# Nanobody edits against an Erythrobacter MarR-type protein

The target was an HTH marR-type domain-containing protein from Erythrobacter.

Target sequence: MQSFLQNSFPGASFESEKGTTPLSTLKKRDAALSGALGLTTCLKPEAALMLELYEAGKEGRAVTVSVLGLTGGIAPTTTLRYLEALQKKGAVRRIAHKTDHRMTYVELTESAQAAMDAAFGG

Starting nanobody, numbered sequentially: EVQLVESGGGLVQTGDSLRLSCAASGSDDYIFAMAWFRQAPGKQRELVARVATYGYTEYADFAKVRFTISRDTAKQTVYLQMSSLRPEDTAVYYCAVRIGYDDYWGQGTQVTVSS

Predicted complex (target, then binder):
């Protein structure tokens, strides 16, 4: 197995999206600013986590509590704190694995997904 | 053990419609996506359509107008409605399901479209 980041169906991805989208523009500007500042991202952790979950949901890609935020360089303890805050706001939910009680998936709630579509969707 | 049961394939005439079904069973884990792929003789397997959480769909260009993917979450079943079939749609159609971090593939169902 190469990397869990390559765990997706063959075919369309956000990288193969045609043209410029509001999300791709945000990601390019964040990369430019964070690169200039020596940071992984300039987004607040809550925003970075929301974008990660938004992209994963559209791709049908599993995200667990243990891996959430890692690609954005967010420490696991920081991720847990913001995940709890997002859950209290009704933005995310946890989905328990039925047989492995230590595994918990995370995804946006339907209302949060709709809000992200309005802001960044095509 | 995960099992994918595909059905609905067969021999049809140009212009006909077919509905493929694929039911997933044998897993207690969360299904993140369901998809159809096809492989024609001498060609590489290619995506036809995918449906992810909240009904997000992706279609290959050849499928956008004539094919519709849908999902029944309660039955853990994915459907592919194929309309206006053409001889070039002749292929083995494979169901694919993302359960947890793992992808599972059906054995395939043959669709043959004669002129």
């Amino acid at each position: 197995m190469q990397s869990f980041l390559q765990n997706s169906f063959p075919g369309a991805s956000f990288e193969s999206e045609k043209g410029t989208t509001p999300l791709s523009t945000l990601k390019k500007r964040d990369a430019a600013l964070s690169g200039a500042l020596g940071l992984t991202t300039c987004l607040k952790p809550e925003a970075a986590l929301m974008l990660e979950l938004y992209e994963a949901g559209k791709e049908g890609r599993a995200v667990t509590v243990s891996v959430l935020g890692l690609t954005g360089g967010i420490a696991p303890t920081t991720t847990l704190r913001y995940l709890e805050a997002l859950q209290k706001k009704g933005a995310v939910r946890r989905i328990a694995h039925k047989t492995d009680h230590r595994m918990t998936y995370v995804e946006l709630t339907e209302s949060a997904q709709a809000a992200m579509d309005a802001a960044f969707g095509g | 053990e995960v099992q994918l049961v595909e059905s609905g394939g067969g021999l049809v005439q140009t212009g006909d419609s077919l509905r493929l079904s694929c039911a997933a069973s044998g897993s207690d884990d969360y299904i993140f996506a369901m998809a159809w792929f096809r492989q024609a003789p001498g060609k590489q397997r290619e995506l036809v359509a995918r449906v992810a959480t909240y009904g997000y769909t992706e279609y290959a260009d050849f499928a956008k107008v004539r094919f519709t993917i849908s999902r029944d979450t309660a039955k853990q079943t994915v459907y592919l409605q194929m309309s206006s079939l053409r001889p070039e749609d002749t292929a083995v159609y494979y169901c694919a399901v993302r359960i947890g971090y793992d992808d599972y593939w059906g054995q395939g169902t043959q669709v043959t479209v004669s002129s």

All structures and outcomes were computed, and none was measured in an assay.

## Trial 1: D29F+Y30K+E58K

D29F+Y30K+E58K was expected to weaken binding relative to the starting design. In CDR1, Asp29 had hydrogen-bonded to target His97 and Tyr105, while Tyr30 had rested against target Ile95 and Tyr105 and bonded to Glu107. Glu58 in CDR2 had no lasting contact. The variant could not be placed reliably, so the cause was unresolved and the starting design was kept.

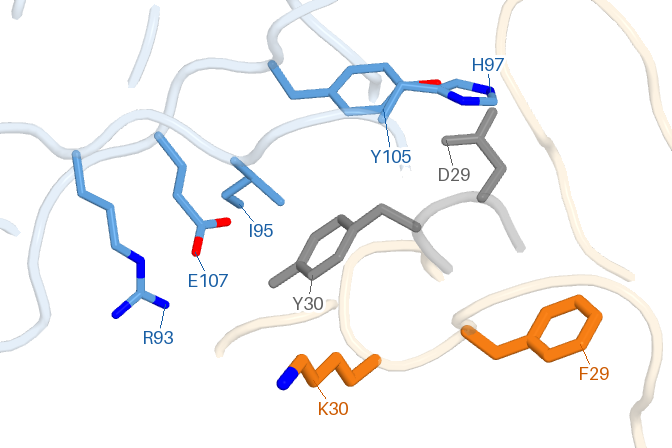
Y30K and D29F, overlaid on the earlier pose near target Ile95, His97, Tyr105 and Glu107, with old side chains gray, new ones orange and target residues blue. Throughout, dashed lines are the polar contacts of just the one model drawn; the text goes by what most predictions agree on, which may be fewer bonds.

## Trial 2: D29T+Y56N+A96R

The predicted interaction between the target and the D29T+Y56N+A96R variant suffered, and the edits were dropped. Tyr56 in CDR2 had lain against target Lys58 and hydrogen-bonded to Gln113 and Asp117, which the shorter asparagine might not reach. However, binder Asp29 and the non-contacting Ala96 in CDR3 changed too, and no dependable pose emerged to separate the effects.

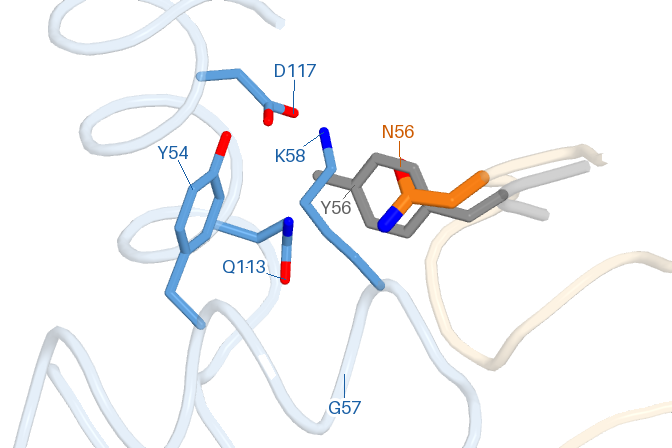
Y56N with target Lys58, Gln113 and Asp117.

## Trial 3: E58K

Against the starting design, E58K won on predicted affinity and became the best design so far. Binder Glu58 had made no steady contact, whereas the lysine grazed target Glu17, so the charge reversal may have suited this acidic neighbour. The pose also moved. Binder Asp29 traded its bonds to target His97 and Tyr105 for one to the Lys98 backbone, and binder Tyr54 gained a bond to the target Glu110 backbone.

The loss in trial 1 therefore probably involved its CDR1 edits.

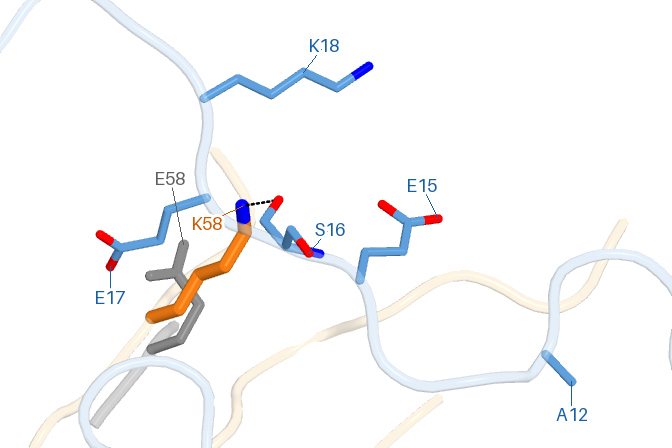
E58K with target Glu15, Ser16 and Glu17.

## Trial 4: D29W+F32I+Y54R

With D29W+F32I+Y54R, modelled binding dropped sharply, and the E58K design was retained. Binder Asp29 had contacted target Lys98, and Phe32 in CDR1 had sat against target Ala62 and Tyr105. Tyr54 in CDR2 had bonded to target Glu107 and the backbones of Leu108 and Glu110. The variant's placement was uncertain, so the result counted against the combination without implicating any one edit.

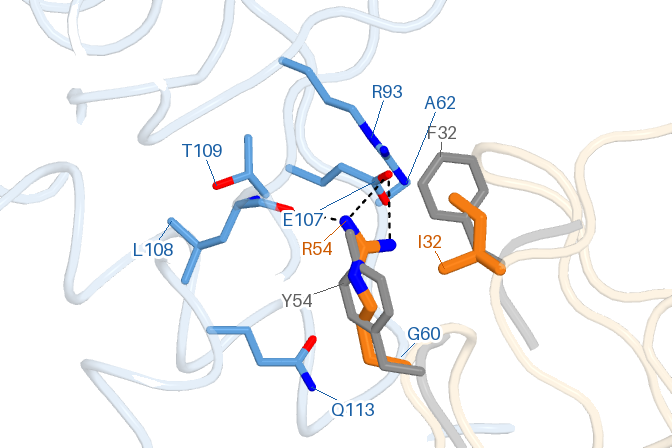
Y54R and F32I with target Gly60, Ala62, Arg93, Glu107 and Leu108.

## Trial 5: Y30E+F32Q+Y101W

Y30E+F32Q+Y101W was predicted to be strongly affinity-lowering and was discarded. No reliable pose was found. Y30E put a negative charge where the tyrosine had bonded to target Glu107, and F32Q made a hydrophobic contact residue polar. In CDR3, Y101W removed the hydroxyl from a residue that had bonded to target Thr64 and nestled against Ala62 and Met103. Any of these could have contributed.

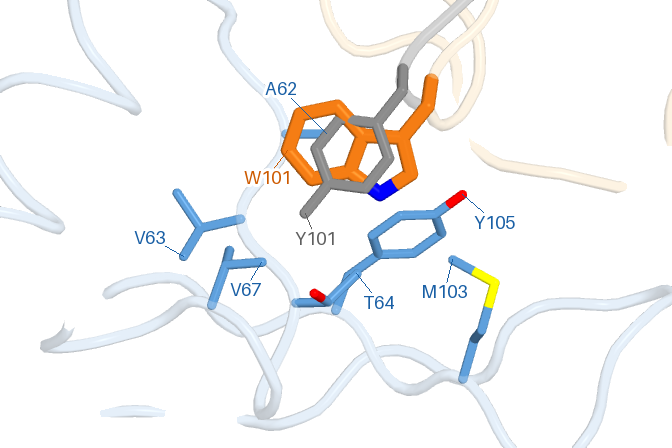
Y101W, overlaid on the earlier pose, with target Ala62, Thr64, Met103 and Tyr105.

## Trial 6: S27N

S27N was expected to leave binding about as it was, and it was not adopted. Neither serine nor asparagine at this CDR1 position made steady contact, consistent with a neutral polar swap. Elsewhere, binder Phe32 gained contact with target Gly60, and binder Asp28 lost contact with target Lys98.

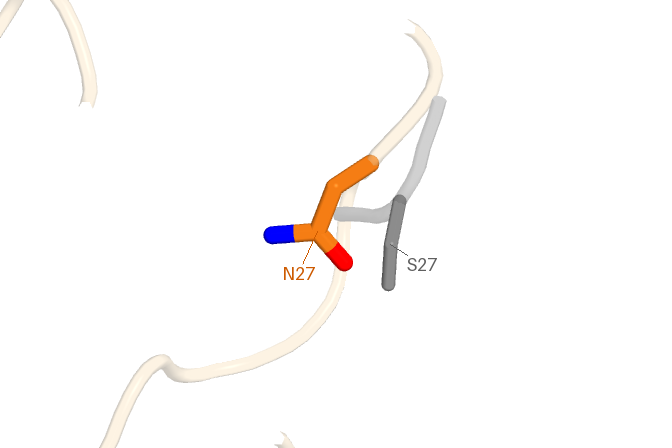
S27N, with no target residue near enough to be drawn.

## Trial 7: D29E

The modelled interaction between the target and the D29E variant was essentially unaffected, so Asp29 stayed. Like aspartate, glutamate lay against target Lys98 and bonded to its backbone. The pose shifted and binder Asp28 lost touch with that lysine, but the longer acid apparently did the same job as the shorter one.

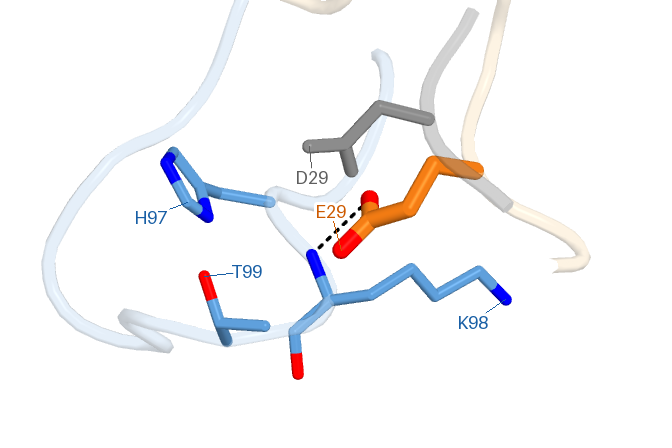
D29E with target His97, Lys98 and Thr99.

## Trial 8: D29E+Y30D+V97E

Against the best design so far, D29E+Y30D+V97E lost heavily on predicted affinity and was set aside. The complex could not be modelled with confidence. Because D29E alone had been neutral, the other edits were the likelier causes. Y30D removed the ring beside target Ile95 and introduced an acid near Glu107, while V97E charged a CDR3 position that had only brushed target Phe14.

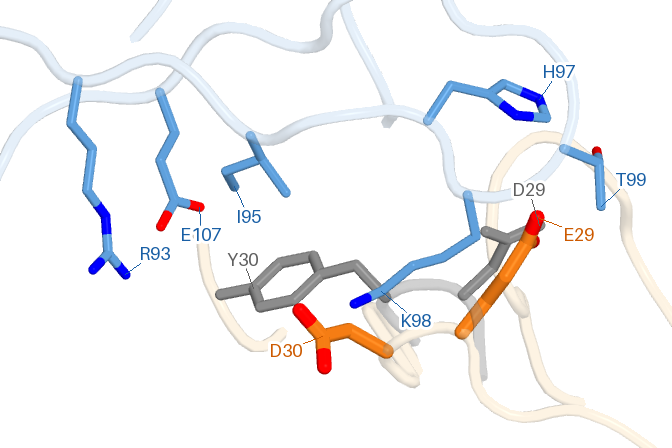
Y30D and D29E, overlaid on the earlier pose, with target Ile95, His97, Lys98 and Glu107.

## Trial 9: R50Y+A52Y+A96G

R50Y+A52Y+A96G was tried, and binding fell steeply in the model, leaving the E58K design in place. Arg50 in CDR2 had contacted target Phe14 and Glu59 and bonded to the target Lys58 backbone. Binder Ala52 had skimmed target Gly57 through Gly60, and binder Ala96 had touched Phe14. Tyrosines may have crowded this close approach, and glycine offered no side chain for packing, but no trustworthy pose was available to check either idea.

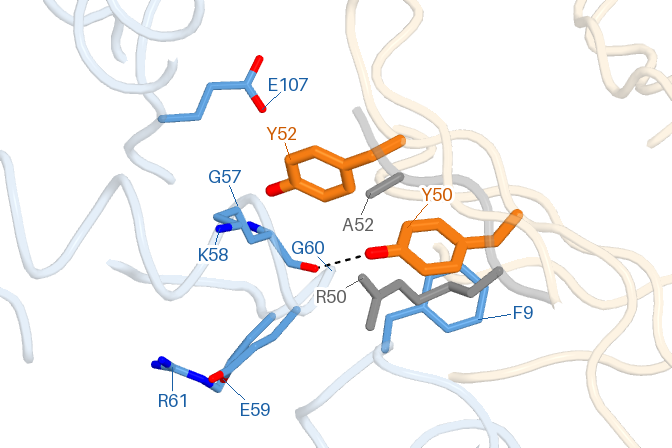
R50Y and A52Y with target Phe9, Gly57, Lys58, Glu59 and Gly60.

## Trial 10: A33N

A33N was classed by the prediction as strongly affinity-lowering and was rejected. Ala33 in CDR1 had only lightly touched target Phe14 and Gly60, yet this edit alone left the binder without a well-defined pose. A larger, polar side chain plausibly fitted poorly there, showing that a light contact need not mark a permissive position.

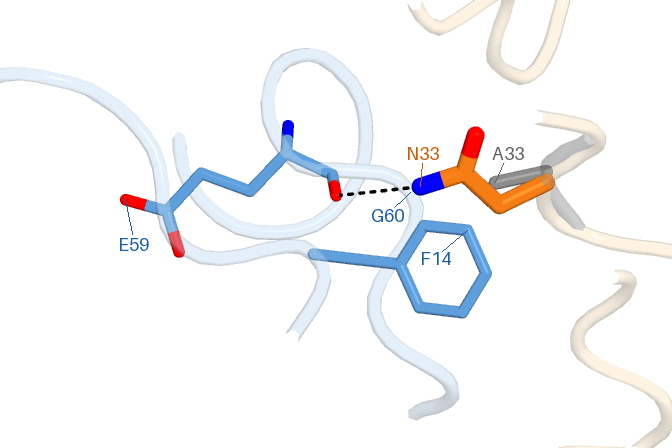
A33N with target Phe14, Glu59 and Gly60.

## Trial 11: Y56S+K58Y+G100D

Y56S+K58Y+G100D was expected to weaken binding greatly and was not kept. Y56S removed the ring that had reached target Gln113 and Asp117, and K58Y removed the positive charge near target Glu17. G100D added an acid where CDR3 passed close to target Ala62 and Tyr105. With no settled pose, the loss could not be apportioned.

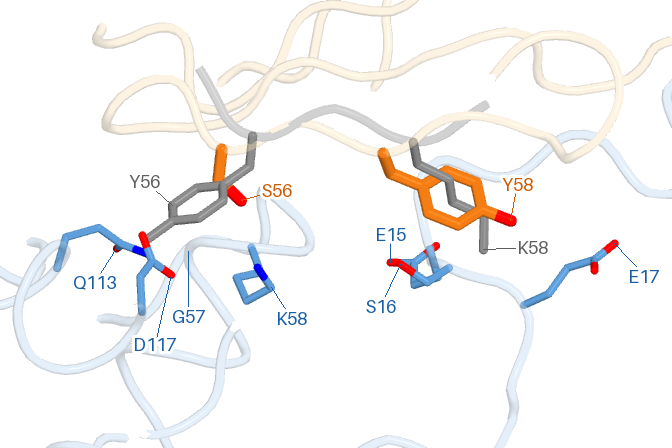
Y56S and K58Y with target Glu17, Lys58, Gln113 and Asp117.

## Trial 12: D28V+D29W+F32I

The predicted interaction between the target and the D28V+D29W+F32I variant benefited, making it the best design so far. In a shifted pose, Val28 gave up the aspartate's contact with target Lys98. Trp29 lost the backbone bond to that lysine but spread across target Ile95, His97, Lys98 and Tyr105. Ile32 left target Tyr105 and settled against Gly60, Arg61 and Ala62. Binder Ser27 gained a bond to target Lys98, Tyr30 regained contact with target Tyr105, and Arg50 bonded to the target Glu59 backbone.

Broader nonpolar packing may have driven the gain, although no edit was isolated. D29W and F32I had also appeared in trial 4, so their outcome depended on the accompanying edits.

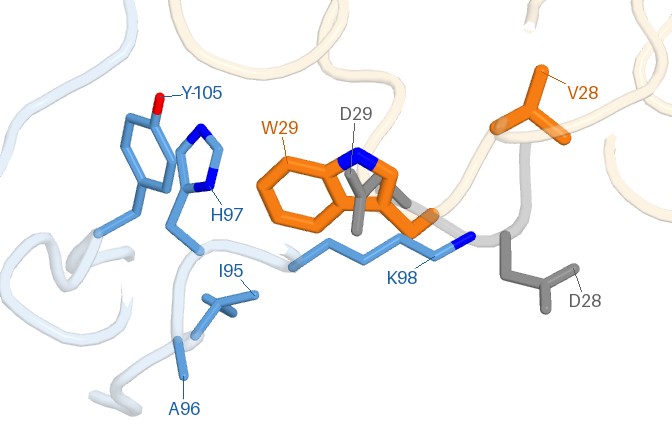
D29W and D28V, with the old binder overlaid on the new pose, near target Ile95, His97, Lys98 and Tyr105.

## Trial 13: I32E+R50Q+Y54W

Against the best design so far, I32E+R50Q+Y54W lost by a wide margin on computed affinity and was abandoned. Its position on the target was unresolved. I32E charged a nonpolar contact beside target Gly60 and Ala62, and R50Q removed the arginine that had bonded to the target Lys58 and Glu59 backbones. Y54W enlarged a residue that had bonded to target Arg93, Leu108 and Glu110. Each was a plausible cost.

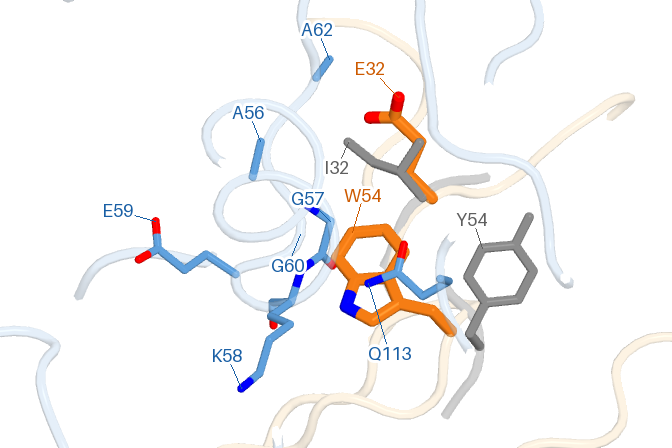
Y54W and I32E, overlaid on the earlier pose, with target Lys58, Glu59, Gly60, Ala62 and Gln113.

## Trial 14: S27G+Y54R+A96L

With S27G+Y54R+A96L, modelled binding rose, and the variant became the best design so far. The pose moved again. Binder Leu96 met target Phe9, whereas the alanine had touched Phe4, and the larger hydrophobic side chain may have suited this aromatic surface.

The other contacts did not explain the gain. Gly27 lost the serine's bond to target Lys98. Binder Arg54 kept the tyrosine's bond to the target Leu108 backbone and its contacts with Glu110 and Gln113, but lost the bonds to Arg93 and Glu110 and brought a like charge near Arg93. All the edits were carried forward, with none individually credited.

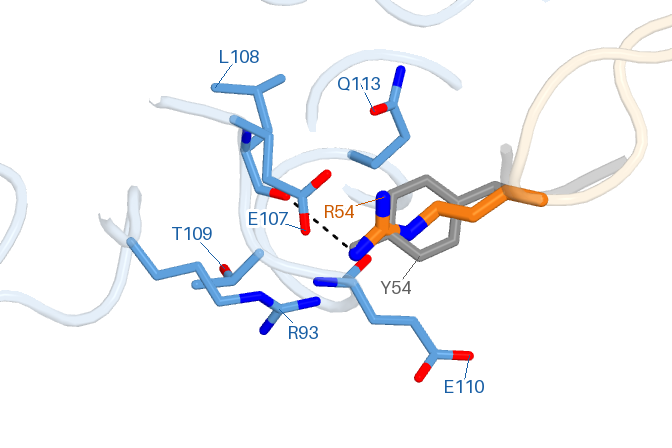
Y54R with target Arg93, Leu108, Glu110 and Gln113.

## Trial 15: W29D+R54N+G100M

W29D+R54N+G100M was predicted to be strongly affinity-lowering and was not retained. W29D removed the indole from target His97, Lys98 and Tyr105, R54N shortened the side chain reaching target Leu108, and G100M added bulk near target Ala62 and Tyr105. The model gave no firm placement, so the contributions remained unknown.

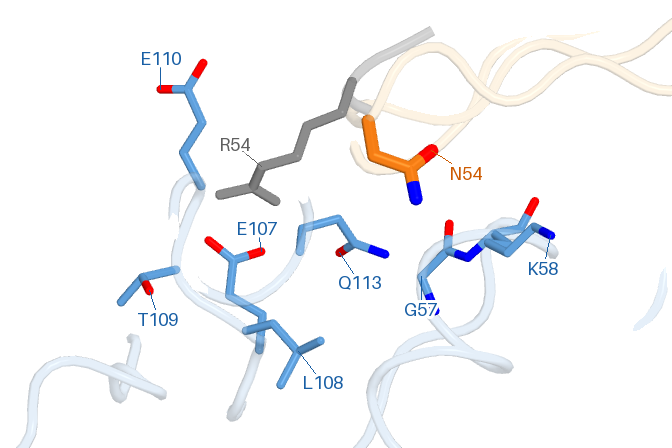
R54N, overlaid on the earlier pose, with target Leu108, Glu110 and Gln113.

## Trial 16: W29H

W29H was expected to weaken binding, and Trp29 was kept. Histidine still touched target Lys98 but lost the tryptophan's contacts with His97 and Tyr105. This isolated edit suggested that the larger ring was needed to span the patch in this design.

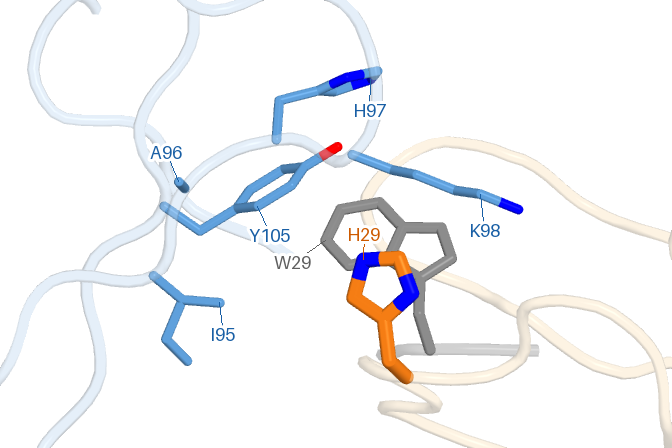
W29H with target His97, Lys98 and Tyr105.

## Overall best design

The best design came from trial 14 and carried S27G+D28V+D29W+F32I+Y54R+E58K+A96L. It was predicted to bind far better than the starting nanobody, with moderate confidence in the modelled interface.

Final sequence: EVQLVESGGGLVQTGDSLRLSCAASGGVWYIIAMAWFRQAPGKQRELVARVATRGYTKYADFAKVRFTISRDTAKQTVYLQMSSLRPEDTAVYYCLVRIGYDDYWGQGTQVTVSS

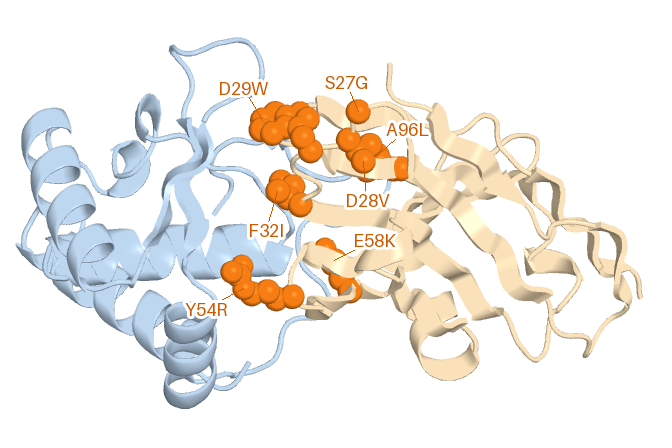
The whole final complex, with the target pale blue, the binder pale orange and side chains that differ from the start as orange spheres.

## What the predictions favored

In CDR1, the predictions favored a large aromatic at position 29, covering target His97, Lys98 and Tyr105, and a small residue at 33. These preferences, along with lysine over glutamate at 58, had support from single edits. The remaining ones were inferred from contacts and combined edits. Tyr30 supplied a ring for target Ile95 and Tyr105 and a hydrogen bond to Glu107, while a hydrophobic residue at 32 lay against target Gly60 through Ala62.

In CDR2, Arg50 bonded to the backbones of target Lys58 and Glu59, and Tyr56 bonded to target Gln113 and Asp117. Position 54 accommodated tyrosine or, in the final background, arginine, each reaching the target Leu108 backbone. Binder Lys58 ended up bonded to the target Phe14 backbone, so its benefit may have gone beyond charge.

In CDR3, Tyr101 bonded to target Thr64 and lay against Ala62, Met103 and Tyr105. Binder Arg98 bonded to the backbones of target Asn7, Ser8 and Gly60. Target Phe9 drew hydrophobic contacts from binder Leu96, Ala33, Ala35 and framework Phe37.

The predictions disfavored asparagine at binder position 33 and histidine in place of Trp29. They also disfavored every combination that put a charge at 30, made 32 polar, enlarged Ala52 or Gly100, or replaced Arg50, Tyr56 or Tyr101. Such group results warranted caution, because D29W, F32I and Y54R lowered predicted binding together in trial 4 yet all appeared in the best design.